The surface covered by this nanobody is a largely helical face of a response regulator receiver from Rhodomicrobium, a greasy strip bordered by acidic side chains. All the structures and binding outcomes described here were computed, and none came from an experiment.

Target sequence: MRASLPTEPASERDDLKAENPIEGVRVFFVEDEVLVAMLMEDFLEELGCVVAASAHRVGAALQKIEQVKFDVAVLDINVAGETVTPVAEELERRSIPFIFASGYCGNVLDDRFAGRPLLIKPFGQADLAAALLKALAKPAE

Starting nanobody: QVQLQESGGGLVQAGGSLRLSCAASGNTRNILVMGWYRQAPGKEREFVAAILTVRRTKYADSVKGRFTISRDNAKNTVYLQMNSLKPEDTAVYYCASTDIEYWGQGTQVTVSS

Computed backbone of the complex, before any changes:
Amino acid sequence: MRASLPTEPASERDDLKAENPIEGVRVFFVEDEVLVAMLMEDFLEELGCVVAASAHRVGAALQKIEQVKFDVAVLDINVAGETVTPVAEELERRSIPFIFASGYCGNVLDDRFAGRPLLIKPFGQADLAAALLKALAKPAE
Amino acid sequence: QVQLQESGGGLVQAGGSLRLSCAASGNTRNILVMGWYRQAPGKEREFVAAILTVRRTKYADSVKGRFTISRDNAKNTVYLQMNSLKPEDTAVYYCASTDIEYWGQGTQVTVSS
Repeated sequence: MRASLPTEPASERDDLKAENPIEGVRVFFVEDEVLVAMLMEDFLEELGCVVAASAHRVGAALQKIEQVKFDVAVLDINVAGETVTPVAEELERRSIPFIFASGYCGNVLDDRFAGRPLLIKPFGQADLAAALLKALAKPAE
Repeated sequence: QVQLQESGGGLVQAGGSLRLSCAASGNTRNILVMGWYRQAPGKEREFVAAILTVRRTKYADSVKGRFTISRDNAKNTVYLQMNSLKPEDTAVYYCASTDIEYWGQGTQVTVSS
């Protein structure tokens, strides 16, 4: 009778969870819809991140970038009918990593940012975590 | 597709109370966040309250302490208990969700002085 010992994929998963590389990461996000912002905060908190700040408008986002320290940003491309481009440009100037989030609508993303991680709404916590880790692992541009 | 139906509006005197309901129908299995917006004549639509699942809530500053949002997931229904109503609460109230990109007809709330 052969008793096969499980080769433990669960052990690999446990190691990844125990090492949680996103724990304590300070996140800034730009989102104009309050309900979506509430979901974003919940996802970030469940991941062990710190919501450093958020903004509902491009102008407010630019002010927050000057006032608040954070490690990575999440930028909704569609912000109250405005493009988020000025915020992305300011983050590039400061060498702060960022990712984009987009609704199912046909938003236009500037080709300059084509190499940045992009999340398509709706997305889950795991997709958010993977995108943030990818942005944090890349050299600041 | 998901449809949202608001109800429970009406005419009430200042200081009174009213309870709004928002029933969700259709493919509602994964609705995480539901909430309320309102629009007074000549003004932009504004956020009022939201609930994530059954416990986490958020309120506009103008309604904190007077309004309470709650949710019955078995019925896919969200409630807005509105107390200490003021004339400035007069508006059409709209239910919303992160899974819905359109507005319904809403329910009229009128608060007389």

Numbering runs sequentially along each chain, without an antibody scheme. In the starting model, the nanobody's L32 and V33 in CDR1, framework residues Y37 and F47, and T98 in CDR3 covered the target's V34, L35, V36 and L39. CDR2 lay over the target's M38 and its acidic neighbors E41, D42 and E45. Every mutation below was made in the nanobody, on the best design so far.

## Step 1: I51V and L52E

In CDR2, I51 grazed the target's M38 and L52 rested against D42. Changing both was predicted to destabilize the complex. V51 remained marginal, while E52 leaned on M38 with its carboxylate close to that of D42. Charge repulsion was the likely cost, though the valine may have contributed.

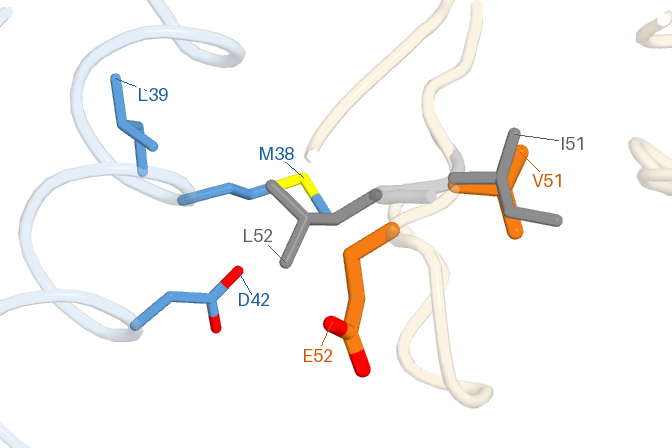
L52E and I51V near target M38, L39 and D42, with old side chains in gray, new ones in orange and target residues in blue. Each close-up shows one of several predicted models, with close polar atoms joined by dashes; the description keeps to bonds found in a majority of the models.

## Step 2: G35L

The nanobody's G35, at the end of CDR1, lightly brushed the target's L35. With leucine there, the design was expected to be a much weaker binder, and no reliable binding arrangement emerged. Having no side chain, the glycine probably left room that the target's leucine needed.

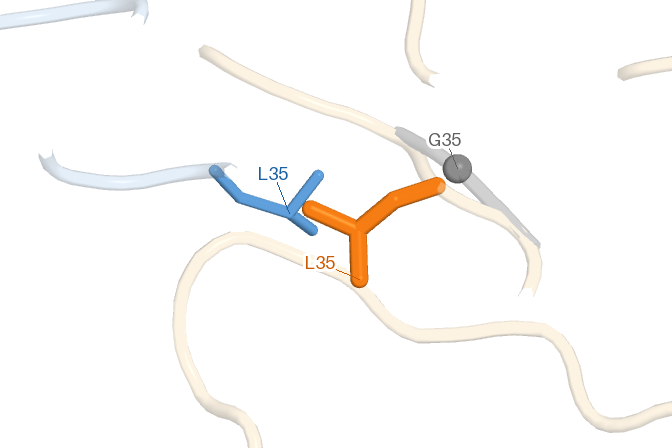
G35L beside target L35, with the variant overlaid on the earlier design's pose.

## Step 3: L52H

Histidine replaced the CDR2 leucine lying against the target's D42. The variant was expected to be a weaker binder. H52 stayed against D42 and hydrogen-bonded to it, but the nanobody's K58 lost its contact with M38. The bond may not have repaid the cost of fitting a rigid, polar ring there.

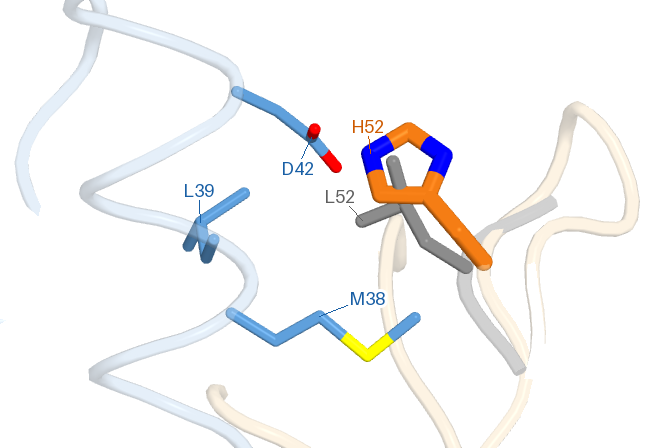
L52H with target M38, L39 and D42.

## Step 4: A50W

A50, at the start of CDR2, made only glancing contact with the target's L35 and M38. Tryptophan was predicted to destabilize the complex severely, and the model could not place the nanobody with confidence. Most likely the indole was too large for the space beneath those residues.

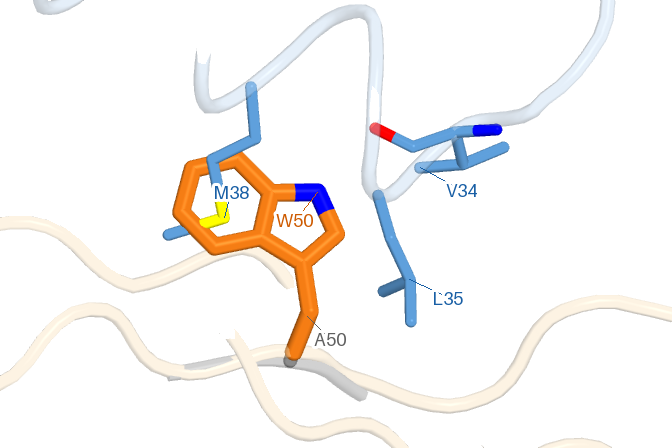
A50W near target V34, L35 and M38, with the variant superposed on the earlier design's pose.

## Step 5: L52Q and K58N

These CDR2 mutations replaced the leucine against the target's D42 and the lysine lying across V34 and M38. A much weaker binder was expected, with no trustworthy pose to inspect. Asparagine lacks both lysine's charge and its long aliphatic stem, which could matter here, but its effect could not be separated from the glutamine's.

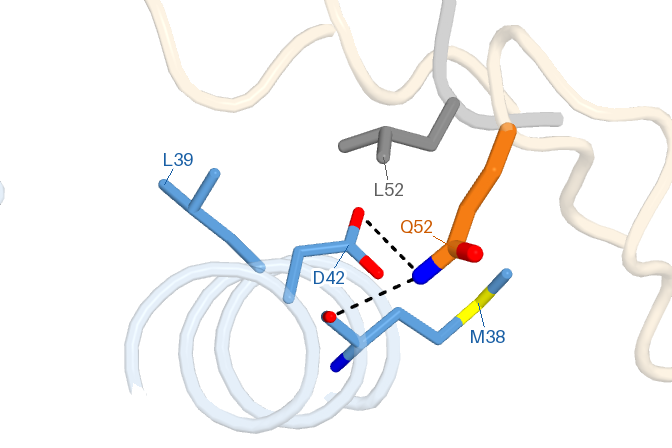
L52Q with target M38, L39 and D42.

## Step 6: T98N

T98 in CDR3 sat against the target's L35 and V36. Asparagine was predicted to stabilize the complex, and this became the best design so far. N98 lay against L39 instead, while the nanobody's N30 and D99 reached the target's P122 and its I100 met E33. Because the gains were spread out, I suspect that removing the branched threonine let CDR3 settle differently.

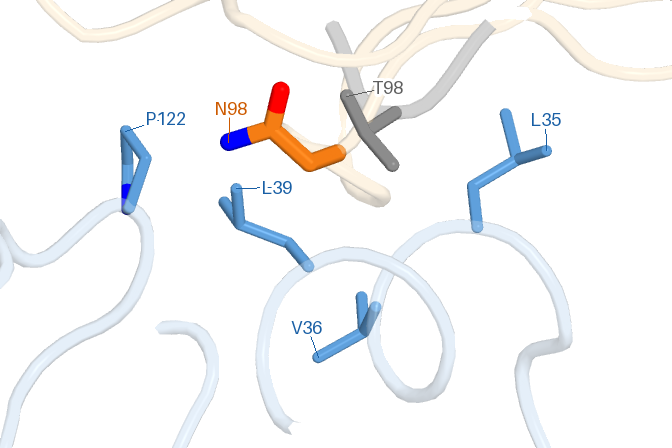
T98N among target L35, V36, L39 and P122.

## Step 7: K58R

K58 in CDR2, now touching the target's V34, became arginine. Predicted stability was essentially unchanged, so the lysine stayed. R58 covered V34 and M38 and formed a salt bridge with E41. An exposed ion pair often gains little over hydration of the separate charges, and either long, basic side chain seemed to serve.

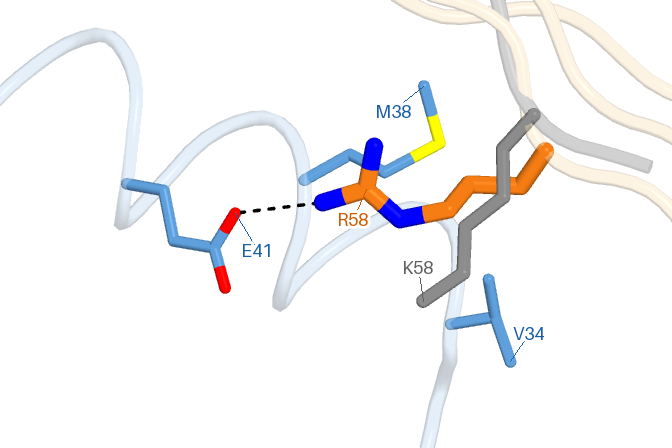
K58R with target V34, M38 and E41.

## Step 8: I100G

I100 in CDR3 leaned on the target's E33. Cutting it back to glycine gave what was expected to be a weaker binder. G100 only skimmed L35, and although D99 picked up V36, the nanobody's N98 came away from L39 and N30 from P122. Lost side-chain surface and a floppier loop could both have played a part.

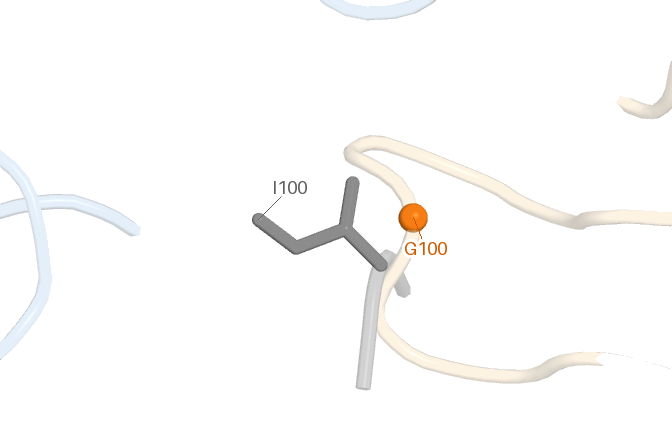
Close-up of I100G, with the old binder overlaid on the new pose.

## Step 9: L32G and I100R

L32 in CDR1 covered the target's L39 and F43, and I100 in CDR3 touched E33. Together, the mutations were predicted to destabilize the complex. R100 made a salt bridge with E33, but G32 had no lasting contact, and the nanobody's N30 and D99 both left P122. Uncovering L39 and F43 plausibly outweighed the ion pair, although the arginine could itself have disturbed the loop.

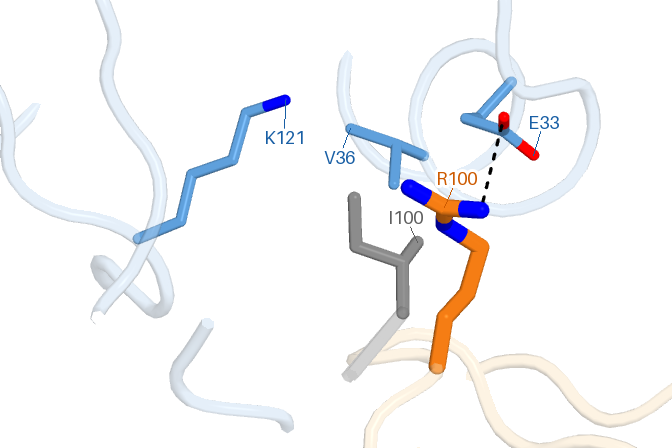
I100R with target E33, V36 and K121.

## Step 10: D99F

D99 in CDR3 touched the target's P122. With phenylalanine in its place, the nanobody was expected to be a stronger binder, and the mutation was carried forward alongside T98N. The ring nestled among V36, L39, F43, K121, P122 and F123, and the nanobody's I100 gained L35. Filling this mostly nonpolar pocket between helix and loop apparently outweighed the loss of R56's salt bridge to the target's D42.

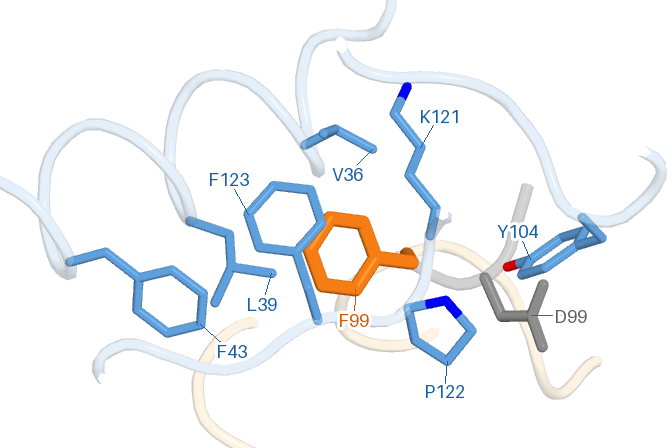
D99F with target V36, L39, F43, Y104, K121, P122 and F123.

## Step 11: A96Y and E101I

On either side of CDR3, A96 just reached the target's L35 and E101 just reached P122. The pair was predicted to destabilize the complex greatly, leaving no dependable model of the interface. A tyrosine may have crowded L35, but the isoleucine could also have been responsible.

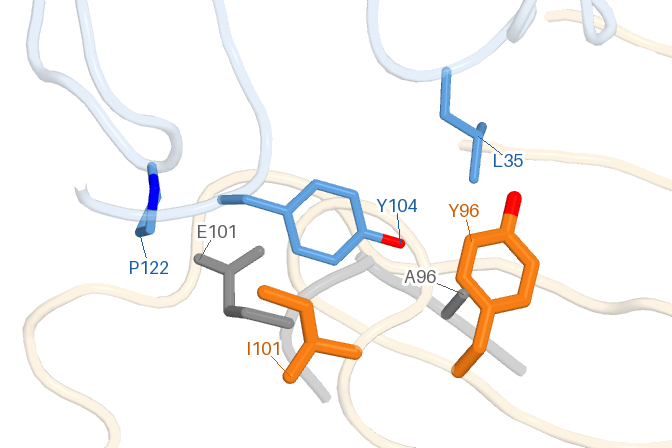
E101I and A96Y near target L35, Y104 and P122.

## Step 12: I51L

I51 in CDR2, which had only slight contact with the target's M38, was exchanged for its isomer. The result was expected to be a weaker binder. L51 grazed M38 just as before, so the contacts offered no explanation. This position usually faces the nanobody's core, where side-chain shape might affect how CDR2 sits.

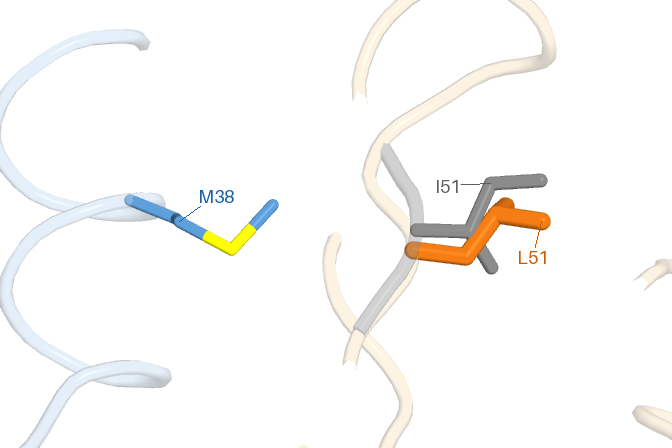
I51L beside target M38.

## Step 13: L52K and F99Y

L52 in CDR2 lay against the target's D42, and F99 in CDR3 filled the pocket beside F43 and F123. For the double mutant, the prediction was a strongly destabilized complex. K52 formed a salt bridge with D42, but Y99 held on to P122 alone, and the nanobody's V33 and A50 lost M38. The pocket may have had no place for a hydroxyl, though neither mutation was tried alone.

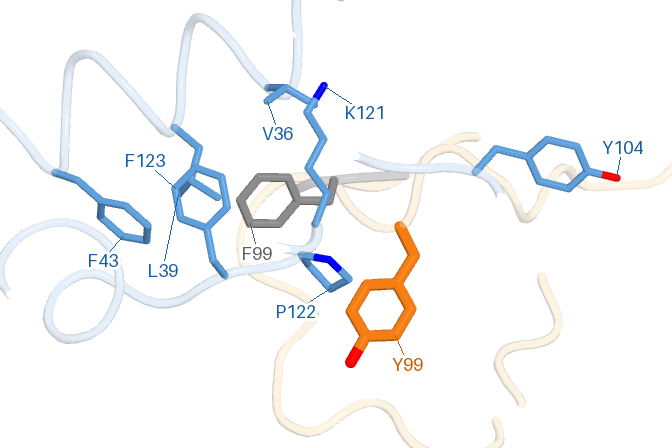
F99Y with target V36, L39, F43, Y104, K121, P122 and F123.

## Step 14: L52R

The same leucine against the target's D42 was next changed to arginine by itself. This was expected to be neither a stronger nor a weaker binder, and leucine was retained. R52 lay along M38 and D42 and made salt bridges with D42 and E45. Positive charge was thus tolerated here, which pointed tentatively to the tyrosine as the trouble in step 13.

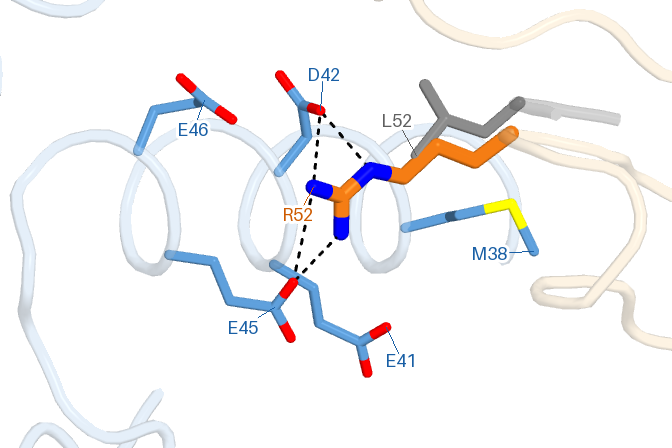
L52R with target M38, E41, D42, E45 and E46.

## Step 15: L32R and R55G

L32 in CDR1 rested on the target's L39 and F43, whereas R55 in CDR2 had no persistent contact. This combination was predicted to stabilize the complex, and both mutations joined the best design so far. R32 preserved the contacts with L39 and F43 while adding salt bridges to D42 and E46 and a hydrogen bond to Q125. G55 stayed clear of the target, and the nanobody's L52 gained M38. Arginine's nonpolar stem and charged tip suited this boundary well, but the glycine might also have helped by relaxing CDR2.

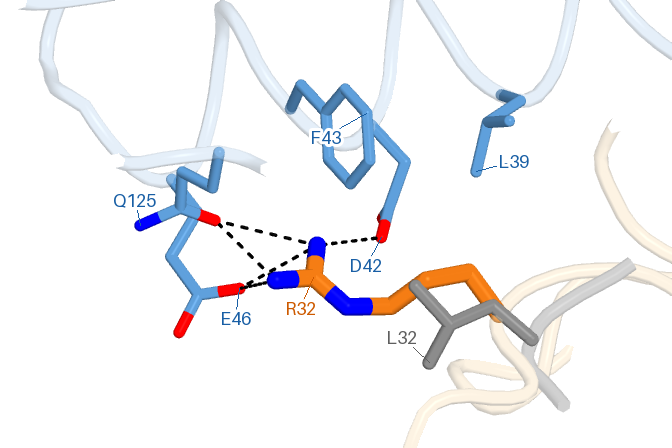
L32R with target L39, D42, F43, E46 and Q125.

## Step 16: A50L and S97A

A50 in CDR2 now sat against the target's M38, and S97 in CDR3 brushed L35. The variant was expected to be a far weaker binder and found no convincing pose. As with the earlier tryptophan, crowding at position 50 seemed likely, though losing the serine hydroxyl could have added to it.

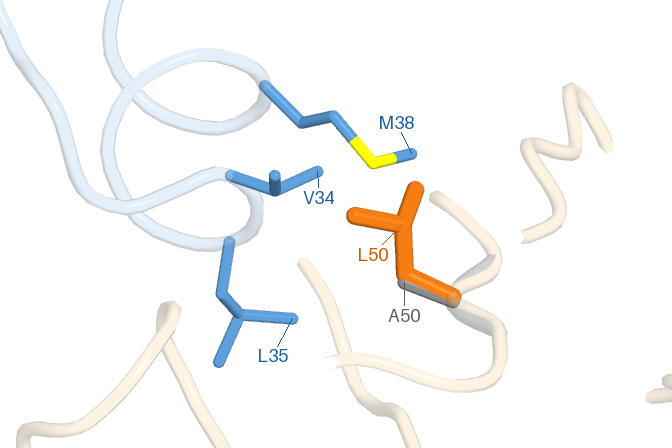
A50L near target V34, L35 and M38, with the variant overlaid on the earlier design's pose.

## Step 17: I100V

I100 in CDR3 contacted the target's E33 and L35. Trimming it to valine left the predicted stability about where it was, and isoleucine was kept. V100 maintained both contacts, although the nanobody's E101 slipped off P122. Unlike glycine, a smaller branched side chain appeared to be enough.

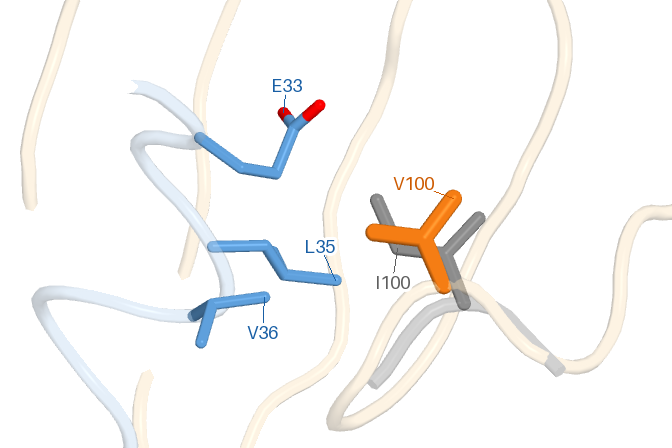
I100V with target E33, L35 and V36.

## Step 18: N98L

N98 in CDR3 lay against the target's L39. Leucine was predicted to destabilize the complex markedly. L98 hardly reached L39, and the nanobody's V33 lost M38. Despite the greasy neighbor, this position seemed to need asparagine's flat, polar amide, perhaps to support the shape of the loop.

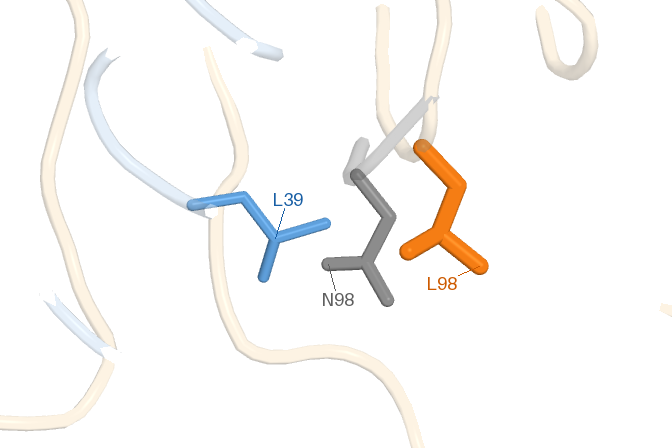
N98L beside target L39.

## What this target wants

The best design overall came from step 15 and carried L32R, R55G, T98N and D99F. It was expected to be a much stronger binder than the starting nanobody, and its interface was modelled with confidence.

Final nanobody: QVQLQESGGGLVQAGGSLRLSCAASGNTRNIRVMGWYRQAPGKEREFVAAILTVGRTKYADSVKGRFTISRDNAKNTVYLQMNSLKPEDTAVYYCASNFIEYWGQGTQVTVSS

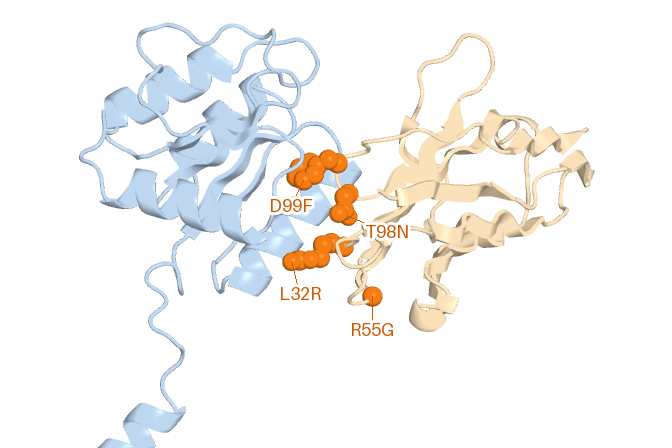
The whole final complex, with the target in pale blue, the binder in pale orange and side chains that differ from the start as orange spheres.

The predictions favor a close nonpolar fit over the target's V34, L35, M38 and L39, supplied by the nanobody's V33, Y37, F47 and A50, with Y37 also hydrogen-bonding to E33 and the backbone of L35. In CDR3, they favor asparagine at 98, phenylalanine at 99 for the pocket between the helix and the K121–F123 loop, and isoleucine or valine at 100. Along the acidic rim, they favor long side chains: arginine at 32, tested only together with G55, leucine or arginine at 52, and lysine or arginine at 58, with R56 pairing with the target's E45.

The models argue against bulk at nanobody positions 35 and 50, glycine at 100, and leucine at 98 or 51. They also disfavor histidine at 52 and, less certainly, an acid there, glycine at 32 or tyrosine at 96 or 99. Extra salt bridges alone brought no predicted gain, and were best accompanied by intact packing on the hydrophobic strip.